Engineer: The target is an HpcH/HpaI aldolase/citrate lyase domain-containing protein from Gammaproteobacteria.

Target sequence: MKFMLITNNPKLASYAKKCGVGRIFIDLEVNGKQKRQGHLDTLISQHLMSDIPVVKKSINDLELLVRLNPLHNNTQSEVDQAIELGSDLLMLPMFYSANELHEFSRIVDGRVGIIPLVETHNAMLDMHNIVKVSGLSEIYIGLNDLHLDMGLKFMFEPLENGIIDKVVEVIRPTNIPFGFGGIARVGEGVIPGELVLAEHIRLGSSSVILSRTFHRSGNDMRGFAENINLKLELDKLFLKIDGLKCRSSEKIERDRLNMQVSIRQVIKKKL

Starting minibinder: MSEEKREILEEIEEEAFALFRFLRRVLFYIVRRGGYAGQPSEAQRETLRNIRRNMEDLMERVEEVL

Computed backbone of the complex, before any changes:
């Protein structure tokens, strides 16, 4: 299991690498925020193209993933710049078909690996074509925006309604690694992180983004170190993975059903 | 305010933020790719209808709590 941390802070990124984080993630999507009125609360630090070389230098050989904007008239320039600055992997968000992903793949032209962010219902339905696009290093399923695109009530509802199981059946024969959603610290989140992790192990997921529960004091080393022991929290997750991999078929099914019950309870509260 | 109402409102606040971010991403695509030079696709129109429904649901929940 590869855990990913979203940060543009080079000291935090270097620390996270030492703690066992498997990938750093810079998010450049929709980064044209205006400094209007000065009171727009953006809880996530604005990430910039100039963060790429600074963070890459701090992590050396660890993979640097950069999420770009959806396809647009300047995608070629955006891709070329992100690659030149040191991106190891590029993520394309908000695409609706394998044809759109193919367009992005032609622009990347084999220079770096591609991680399609599958977060529209139409892209989910087109997975059998998506897996044939050249240059994919991994497939990531964006549960949060997928559920919003589908008009669902809760981000984990796609795990309960069977859509993720169907999509994974399309991906698994290809041997392309995949991940989905996000994960909270052990014992935290609306759905406890260990139940989410159990689904990752059942489905054969290879990666997950560390949720905001790993960022309670913001995106700096002082706040992060004072409130969260990242090494301890990751060790808890890795220990849980070892236990989850040893489950009997009966225990795997029981954990799956418990997850479904938990999801349904969250949905019911929203009615 | 009761602790239960506080927790519900904090959850709604997080959902509202996620929905706002999602709308911005959809609009970015429509304006700069498929929608600005022409009409939104049927998939994009369905996405916008789903966003509207989710916004209406959020406001109903706010009104019920308050």
């Amino acid at each position: 299991m590869k855990f990913m941390l979203i940060t543009n802070n080079p000291k935090l990124a270097s620390y996270a690498k030492k703690c066992g984080v498997g990938r750093i993630f810079i998010d450049l999507e929709v980064n044209g925020k205006q400094k209007r009125q000065g009171h727009l609360d953006t809880l996530i630090s604005q990430h910039l193209m100039s963060d790429i070389p600074v963070v890459k230098k701090s992590i050396n050989d660890l993979e640097l993933l950069v999420r770009l904007n959806p396809l647009h008239n300047n995608t070629q320039s955006e891709v070329d710049q992100a690659i030149e600055l040191g991106s190891d992997l590029l993520m394309l968000p908000m695409f609706y078909s394998a044809n759109e992903l193919h367009e992005f793949s032609r622009i990347v032209d084999g220079r770096v690996g591609i991680i399609p962010l599958v977060e529209t219902h139409n892209a989910m339905l087109d997975m059998h074509n998506i897996v044939k696009v050249s240059g994919l290093s991994e497939i990531y399923i964006g549960l949060n925006d997928l559920h919003l695109d589908m008009g669902l009530k809760f981000m984990f509802e796609p795990l309960e309604n069977g859509i993720i199981d169907k999509v994974v059946e399309v991906i698994r024969p290809t041997n392309i690694p995949f991940g989905f959603g996000g994960i909270a610290r052990v014992g935290e989140g609306v759905i406890p992180g260990e139940l989410v992790l159990a689904e990752h192990i059942r489905l054969g997921s290879s990666s997950v983004i560390l949720s905001r529960t790993f960022h309670r004091s913001g995106n700096d080393m002082r706040g992060f170190a004072e409130n969260i022991n990242l090494k301890l929290e990751l060790d808890k997750l890795f220990l849980k993975i070892d236990g989850l991999k040893c489950r009997s078929s009966e225990k795997i099914e029981r954990d799956r059903l418990n997850m479904q019950v938990s999801i349904r309870q969250v949905i019911k509260k929203k009615l | 305010m009761s602790e239960e109402k506080r927790e519900i409102l904090e959850e709604i606040e997080e959902e509202a933020f996620a929905l706002f971010r999602f709308l911005r991403r959809v609009l970015f695509y429509i304006v700069r790719r498929g929608g600005y030079a022409g009409q939104p696709s049927e998939a994009q129109r369905e996405t916008l209808r789903n966003i509207r429904r989710n916004m209406e649901d959020l406001m109903e929940r706010v009104e019920e709590v308050l």

Analyst: All structures and outcomes here are computed predictions, not measurements, and real binding may differ.

Engineer: Is mutating the binder's glutamate 64 to glutamine expected to keep, gain or lose binding?

Analyst: Likely to keep it. Glu64, on helix 2, has no steady partner, and glutamine only grazes the target's Leu271, so this charge seems to matter little. The starting sequence remains the best design so far.

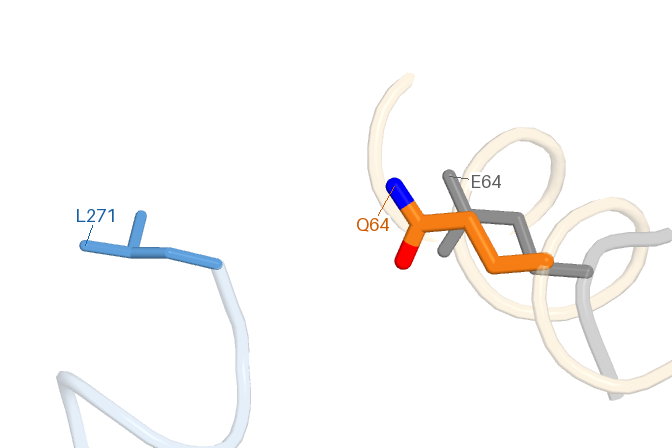
Glutamate 64 to glutamine near target Leu271, with the old side chain gray, the new one orange and target residues blue. In every panel, a dashed line is a polar contact in that particular model; a bond that most other predictions lack is treated as absent in the text.

Engineer: I'm worried that changing the binder's arginine 25 to lysine might wreck binding. Should I be?

Analyst: No, it is predicted to enhance it. On helix 1, Arg25 forms salt bridges with the target's Glu29, Glu119 and Asp145 and rests against Met94, close to the like-charged Arg67. Lysine keeps all of this and also touches target Asn31. Its compact charged tip may fit this acidic cluster better than arginine's broad one. This becomes the best design so far, and Lys25 carries forward.

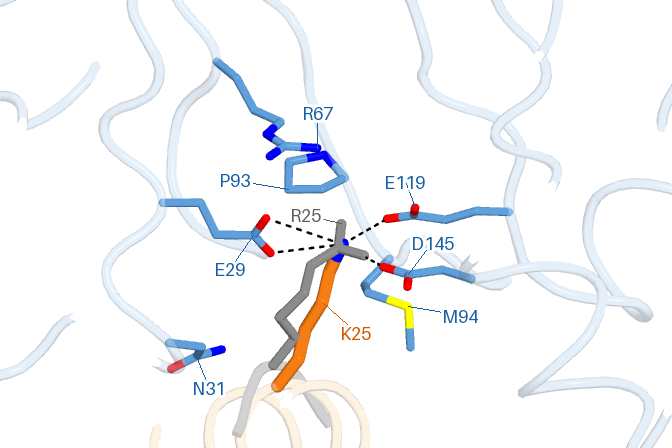
Arginine 25 to lysine among target Glu29, Asn31, Arg67, Met94, Glu119 and Asp145.

Engineer: Rate binder threonine 47 to histidine: helps, hurts, or neutral?

Analyst: Hurts badly, by prediction. Thr47, on helix 2, sits against target Asp149 and hydrogen bonds to it. Histidine does likewise, adding a hydrogen bond to target Tyr96 and contact with Thr120. However, binder Asn50 loses touch with target Met150, and binder Asn54 loses its hydrogen bond to the backbone of target Leu152. The ring may be nudging the helix out of place.

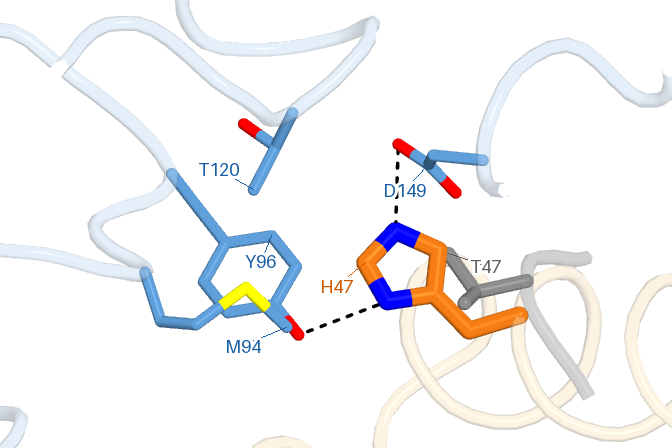
Threonine 47 to histidine beside target Tyr96, Thr120 and Asp149.

Engineer: Briefly, what is the expected effect of threonine 47 to arginine?

Analyst: It is expected to diminish binding. Arginine makes a salt bridge with target Asp149, hydrogen bonds to Asn122 and leans on Tyr96. Meanwhile, binder Ala43 and Gln44 come away from that tyrosine, and binder Tyr29 leaves target Pro70. The extra bulk seems to cost more than the new bonds repay, so Thr47 stays.

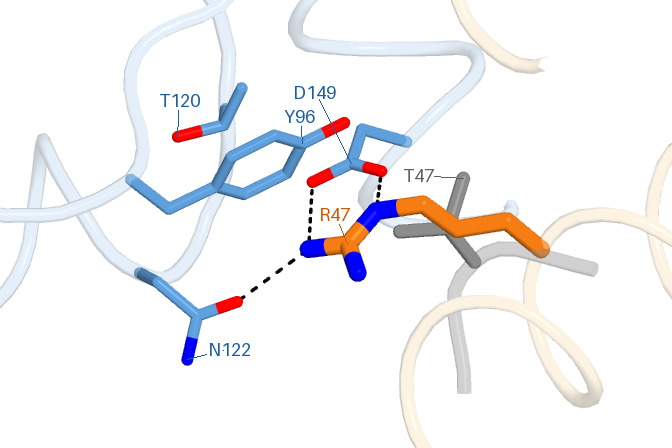
Threonine 47 to arginine beside target Tyr96, Asn122 and Asp149.

Engineer: What does binder arginine 32 to serine do to binding?

Analyst: Nothing notable; predicted binding holds steady. Arg32, at the end of helix 1, shares a backbone-to-backbone hydrogen bond with target Asn73. Serine only brushes target His72 and Asn73, while binder Ala43 gains contact with target Asn122. The long side chain looks dispensable, but the mutation is not kept.

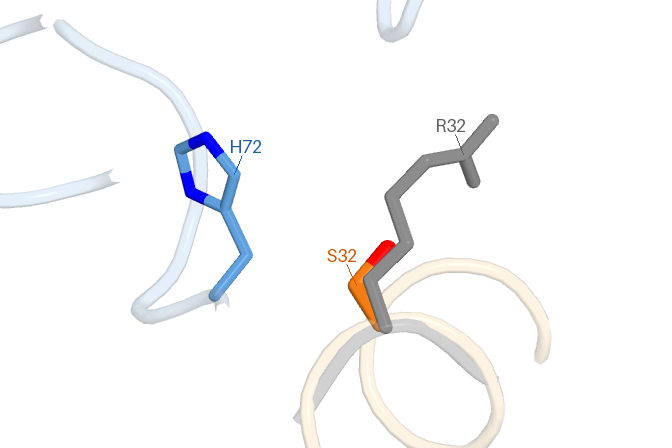
Arginine 32 to serine near target His72.

Engineer: Summarise the consequence of binder glutamate 15 to glutamine.

Analyst: Essentially unaltered binding is predicted. Glu15, on helix 1, forms a salt bridge with target Lys270, and glutamine still touches that lysine. Surface salt bridges often add little because water competes for both charges, which may apply here. Glu15 stays.

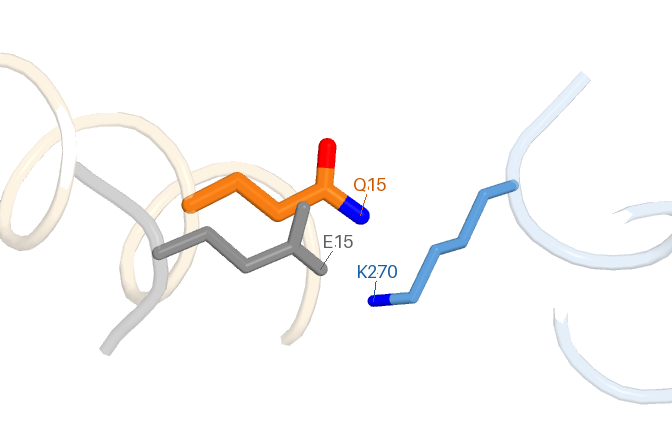
Glutamate 15 to glutamine beside target Lys270.

Engineer: Should a design with phenylalanine 22 to valine keep, gain or lose binding?

Analyst: It is expected to lose binding. Phe22, on the binder's helix 1, nestles against target Met94, Asp145, Leu148 and Asp149. Valine reaches only Asp145 and Leu148, and target Tyr96 trades contact with binder Tyr29 for a hydrogen bond to binder Thr47. Though hydrophobic, valine is probably too short to cover this patch, and it is dropped.

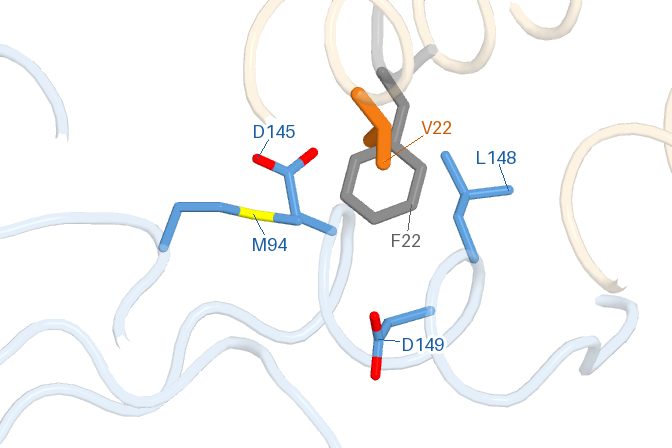
Phenylalanine 22 to valine among target Met94, Asp145, Leu148 and Asp149.

Engineer: Should I worry about binder arginine 61 to glutamate?

Analyst: Yes, binding is predicted to worsen sharply. Arg61, on helix 2, lies against target Lys270 despite their like charges. Reversing the charge might seem to offer a salt bridge, but glutamate finds no steady partner, and binder Asn54 loses its bond to target Leu152. Arginine may help seat this stretch of helix, and it stays.

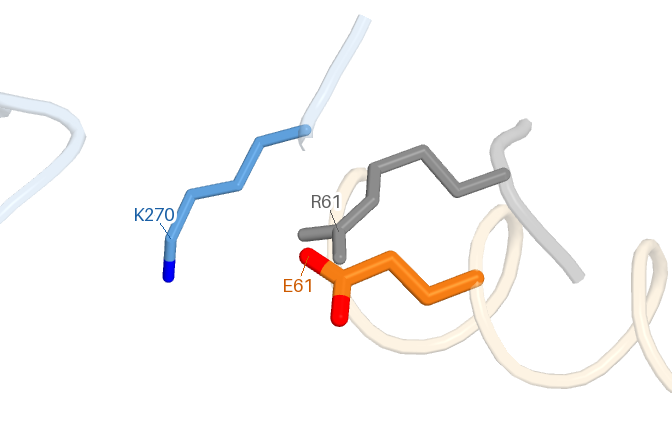
Arginine 61 to glutamate near target Lys270.

Engineer: Does binder phenylalanine 17 to leucine help, hurt, or come out neutral?

Analyst: Neutral, as modelled. Neither side chain at this helix 1 position makes lasting contact with the target, which probably explains why the swap is tolerated. It is not carried forward.

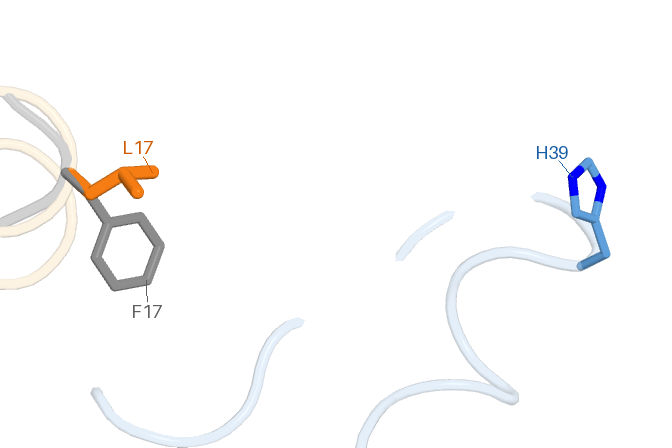
Phenylalanine 17 to leucine, shown with target His39.

Engineer: I need a short answer on binder asparagine 50 to leucine. What is expected?

Analyst: It is expected to diminish binding. Asn50, on helix 2, hydrogen bonds to the backbone of target Asp149 and touches Met150 and Gly151. Leucine is similar in size and touches Asp149 and Gly151, but its side chain cannot hydrogen bond. Binder Asn54 also loses its bond to target Leu152. A new salt bridge from binder Arg33 to target Glu100 apparently cannot compensate, so Asn50 stays.

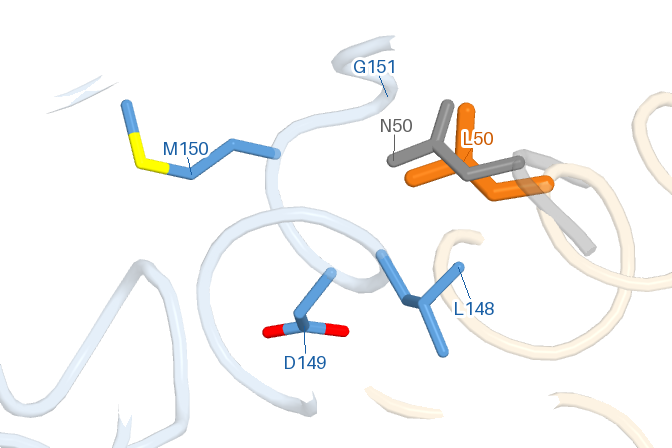
Asparagine 50 to leucine beside target Asp149, Met150 and Gly151.

Engineer: What does binder phenylalanine 22 to asparagine do?

Analyst: It greatly weakens predicted binding. Asparagine hydrogen bonds to target Asp145 and touches Leu148, but gives up Met94 and Asp149. Binder Asn50 and Asn54 also lose their respective contacts with target Met150 and Leu152, though binder Arg21 gains salt bridges to target Asp27 and Glu29. Polar contacts seem a poor substitute for the ring's broad nonpolar surface. Phe22 stays.

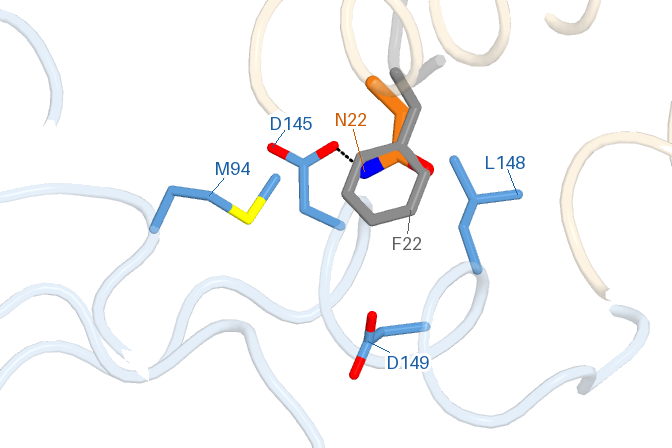
Phenylalanine 22 to asparagine among target Met94, Asp145, Leu148 and Asp149.

Engineer: Sum up the binding consequence of binder aspartate 57 to glutamine.

Analyst: Predicted binding is about the same. Asp57, on helix 2, forms a salt bridge with target Lys153, and glutamine replaces it with a hydrogen bond. A neutral polar partner seems sufficient for that lysine. The best design so far is unchanged.

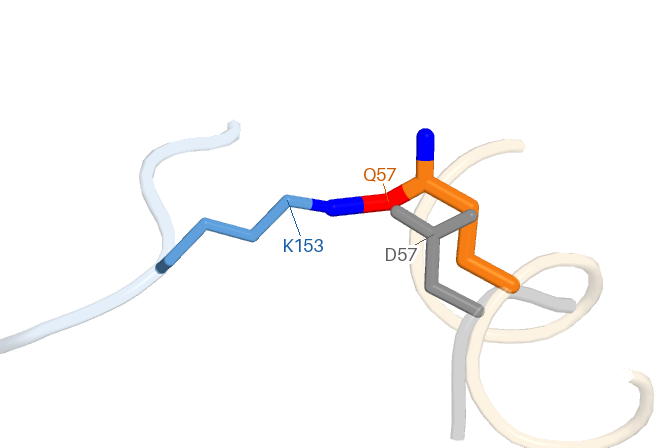
Aspartate 57 to glutamine beside target Lys153.

Engineer: With alanine 43 to phenylalanine, is the binder expected to keep, gain or lose binding?

Analyst: Likely to lose binding. Ala43, on helix 2, sits against target Tyr96. Phenylalanine retains that contact and reaches target Asn122, and other contacts appear elsewhere, but binder Asn54 loses its bond to target Leu152. A large ring here may shift the rest of the helix. Ala43 stays.

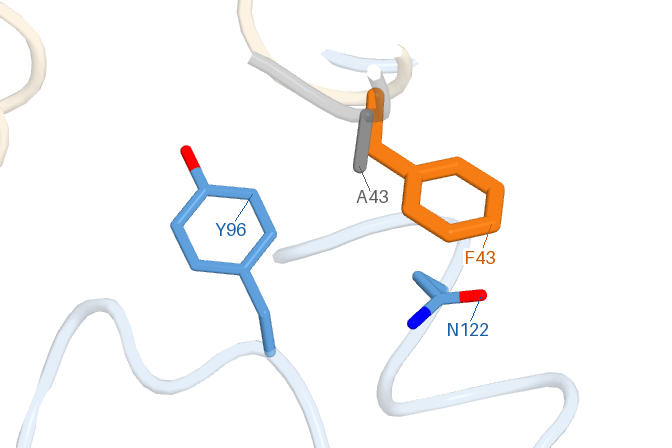
Alanine 43 to phenylalanine beside target Tyr96 and Asn122.

Engineer: Is binder arginine 61 to methionine a cause for concern?

Analyst: Yes, binding is predicted to worsen. Methionine removes the like-charge pairing with target Lys270 but makes no steady contact of its own, and binder Asn54 again loses its hydrogen bond. A long, flexible chain alone apparently cannot replace arginine, so the mutation is dropped.

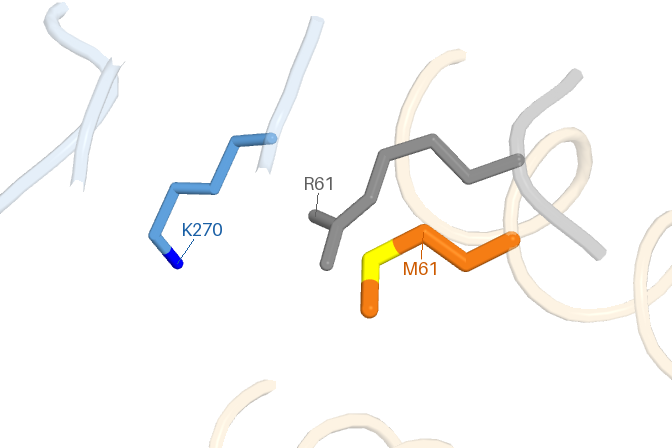
Arginine 61 to methionine near target Lys270.

Engineer: Rate binder asparagine 50 to tyrosine: helps, hurts, or neutral?

Analyst: Hurts, according to the prediction. Tyrosine lies across target Asp149, Met150 and Gly151, but the hydrogen bond to the Asp149 backbone disappears, as does binder Asn54's bond to target Leu152. Together with leucine, this suggests that the target's backbone needs a well-placed polar partner more than it needs covering. Asn50 stays.

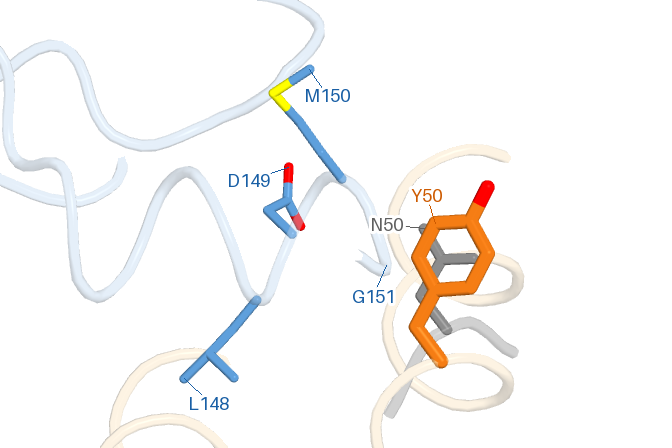
Asparagine 50 to tyrosine beside target Asp149, Met150 and Gly151.

Engineer: In short, what effect should binder arginine 61 to aspartate have?

Analyst: It is expected to diminish binding. Aspartate loses arginine's contact with target Lys270 and forms no salt bridge, while binder Asn54 lets go of target Leu152. The contacts don't explain why the loss is milder than with glutamate. Arg61 stays.

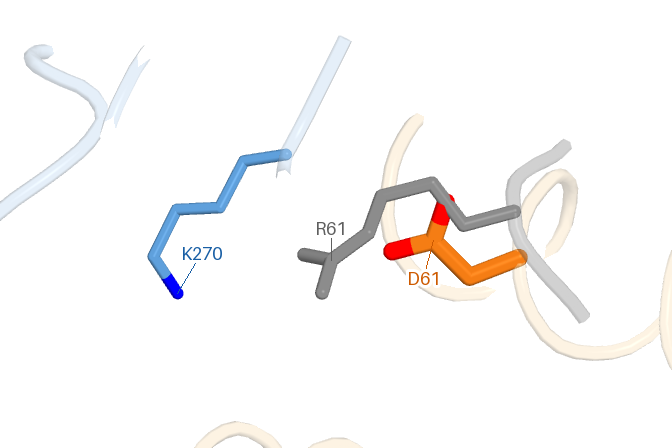
Arginine 61 to aspartate near target Lys270.

Engineer: What does binder phenylalanine 28 to tryptophan do to binding?

Analyst: It strengthens predicted binding. From helix 1, both rings rest on the same target loop residues: Val30, Asn69, Pro70 and His72. No new partner explains the gain, though the larger indole may cover that surface more fully. Trp28 joins Lys25 in the best design so far.

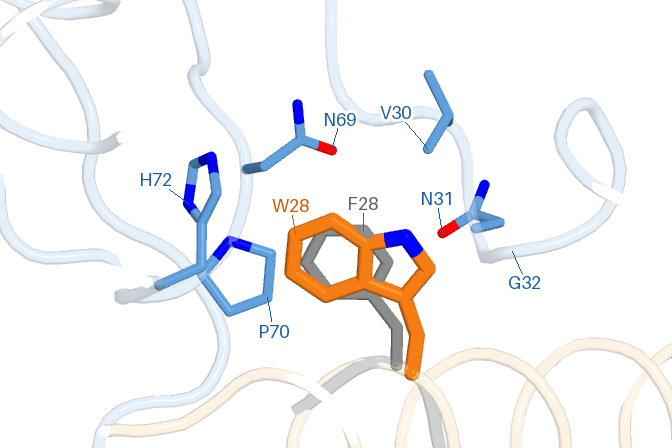
Phenylalanine 28 to tryptophan among target Val30, Asn69, Pro70 and His72.

Engineer: Summarise the consequence of binder arginine 21 to glutamate.

Analyst: Reduced binding is predicted. In the best design so far, Arg21 on helix 1 touches target Asn31 and forms a salt bridge with Asp145. Glutamate loses that bridge and only skims target Asn31 and Gly32. A negative charge probably suits this acidic neighbourhood poorly, and Arg21 stays.

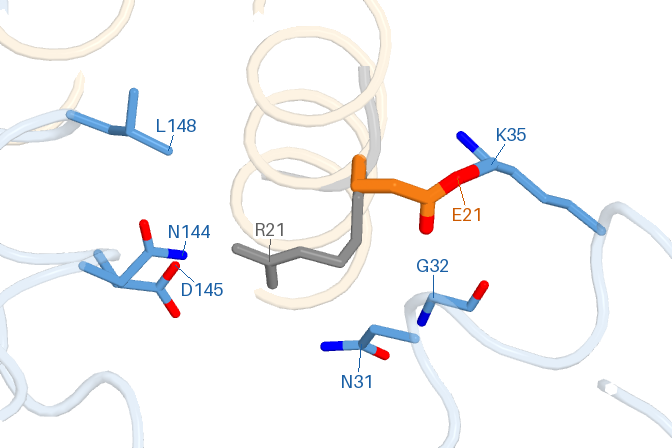
Arginine 21 to glutamate near target Asn31, Gly32 and Asp145.

Engineer: Which design is best overall?

Analyst: The one combining arginine 25 to lysine with phenylalanine 28 to tryptophan. It is predicted to bind far better than the start, and its interface is modelled with confidence.

Final sequence: MSEEKREILEEIEEEAFALFRFLRKVLWYIVRRGGYAGQPSEAQRETLRNIRRNMEDLMERVEEVL

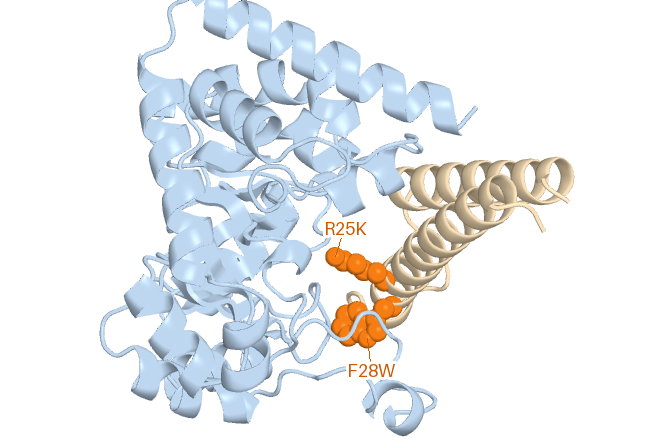
The final complex, with the target pale blue, the binder pale orange and the mutated side chains, Lys25 and Trp28, as orange spheres.

Engineer: What does this target want from a binder?

Analyst: On helix 1, the predictions favor positive charges beside aromatic rings. Lysine at 25 meets the target's Glu29, Glu119 and Asp145, and arginine at 21 also pairs with Asp145. Phenylalanine at 22 covers target Met94 and Leu148, while tryptophan at 28 covers the target loops around Val30 and Pro70.

On helix 2, they favor small side chains: alanine at 43 against target Tyr96, and threonine at 47 and asparagine at 50 to hydrogen bond with target Asp149. Binder Asn54's bond to the target's Leu152 backbone looks worth protecting, since many poorer designs lose it, though no mutation isolates it. Binder Tyr29 and Arg33 also make contacts but are untested. Arginine is preferred at 61 for unclear reasons, as it has no steady contact in the final complex. Binder positions 15, 17, 32, 57 and 64 tolerate the mutations tried.

The predictions argue against bulk at binder positions 43 and 47, a small or polar residue at 22, losing the hydrogen bond at 50, and negative charge at 21 or 61. They also caution against gaining a local contact at the expense of those the rest of the binder already makes.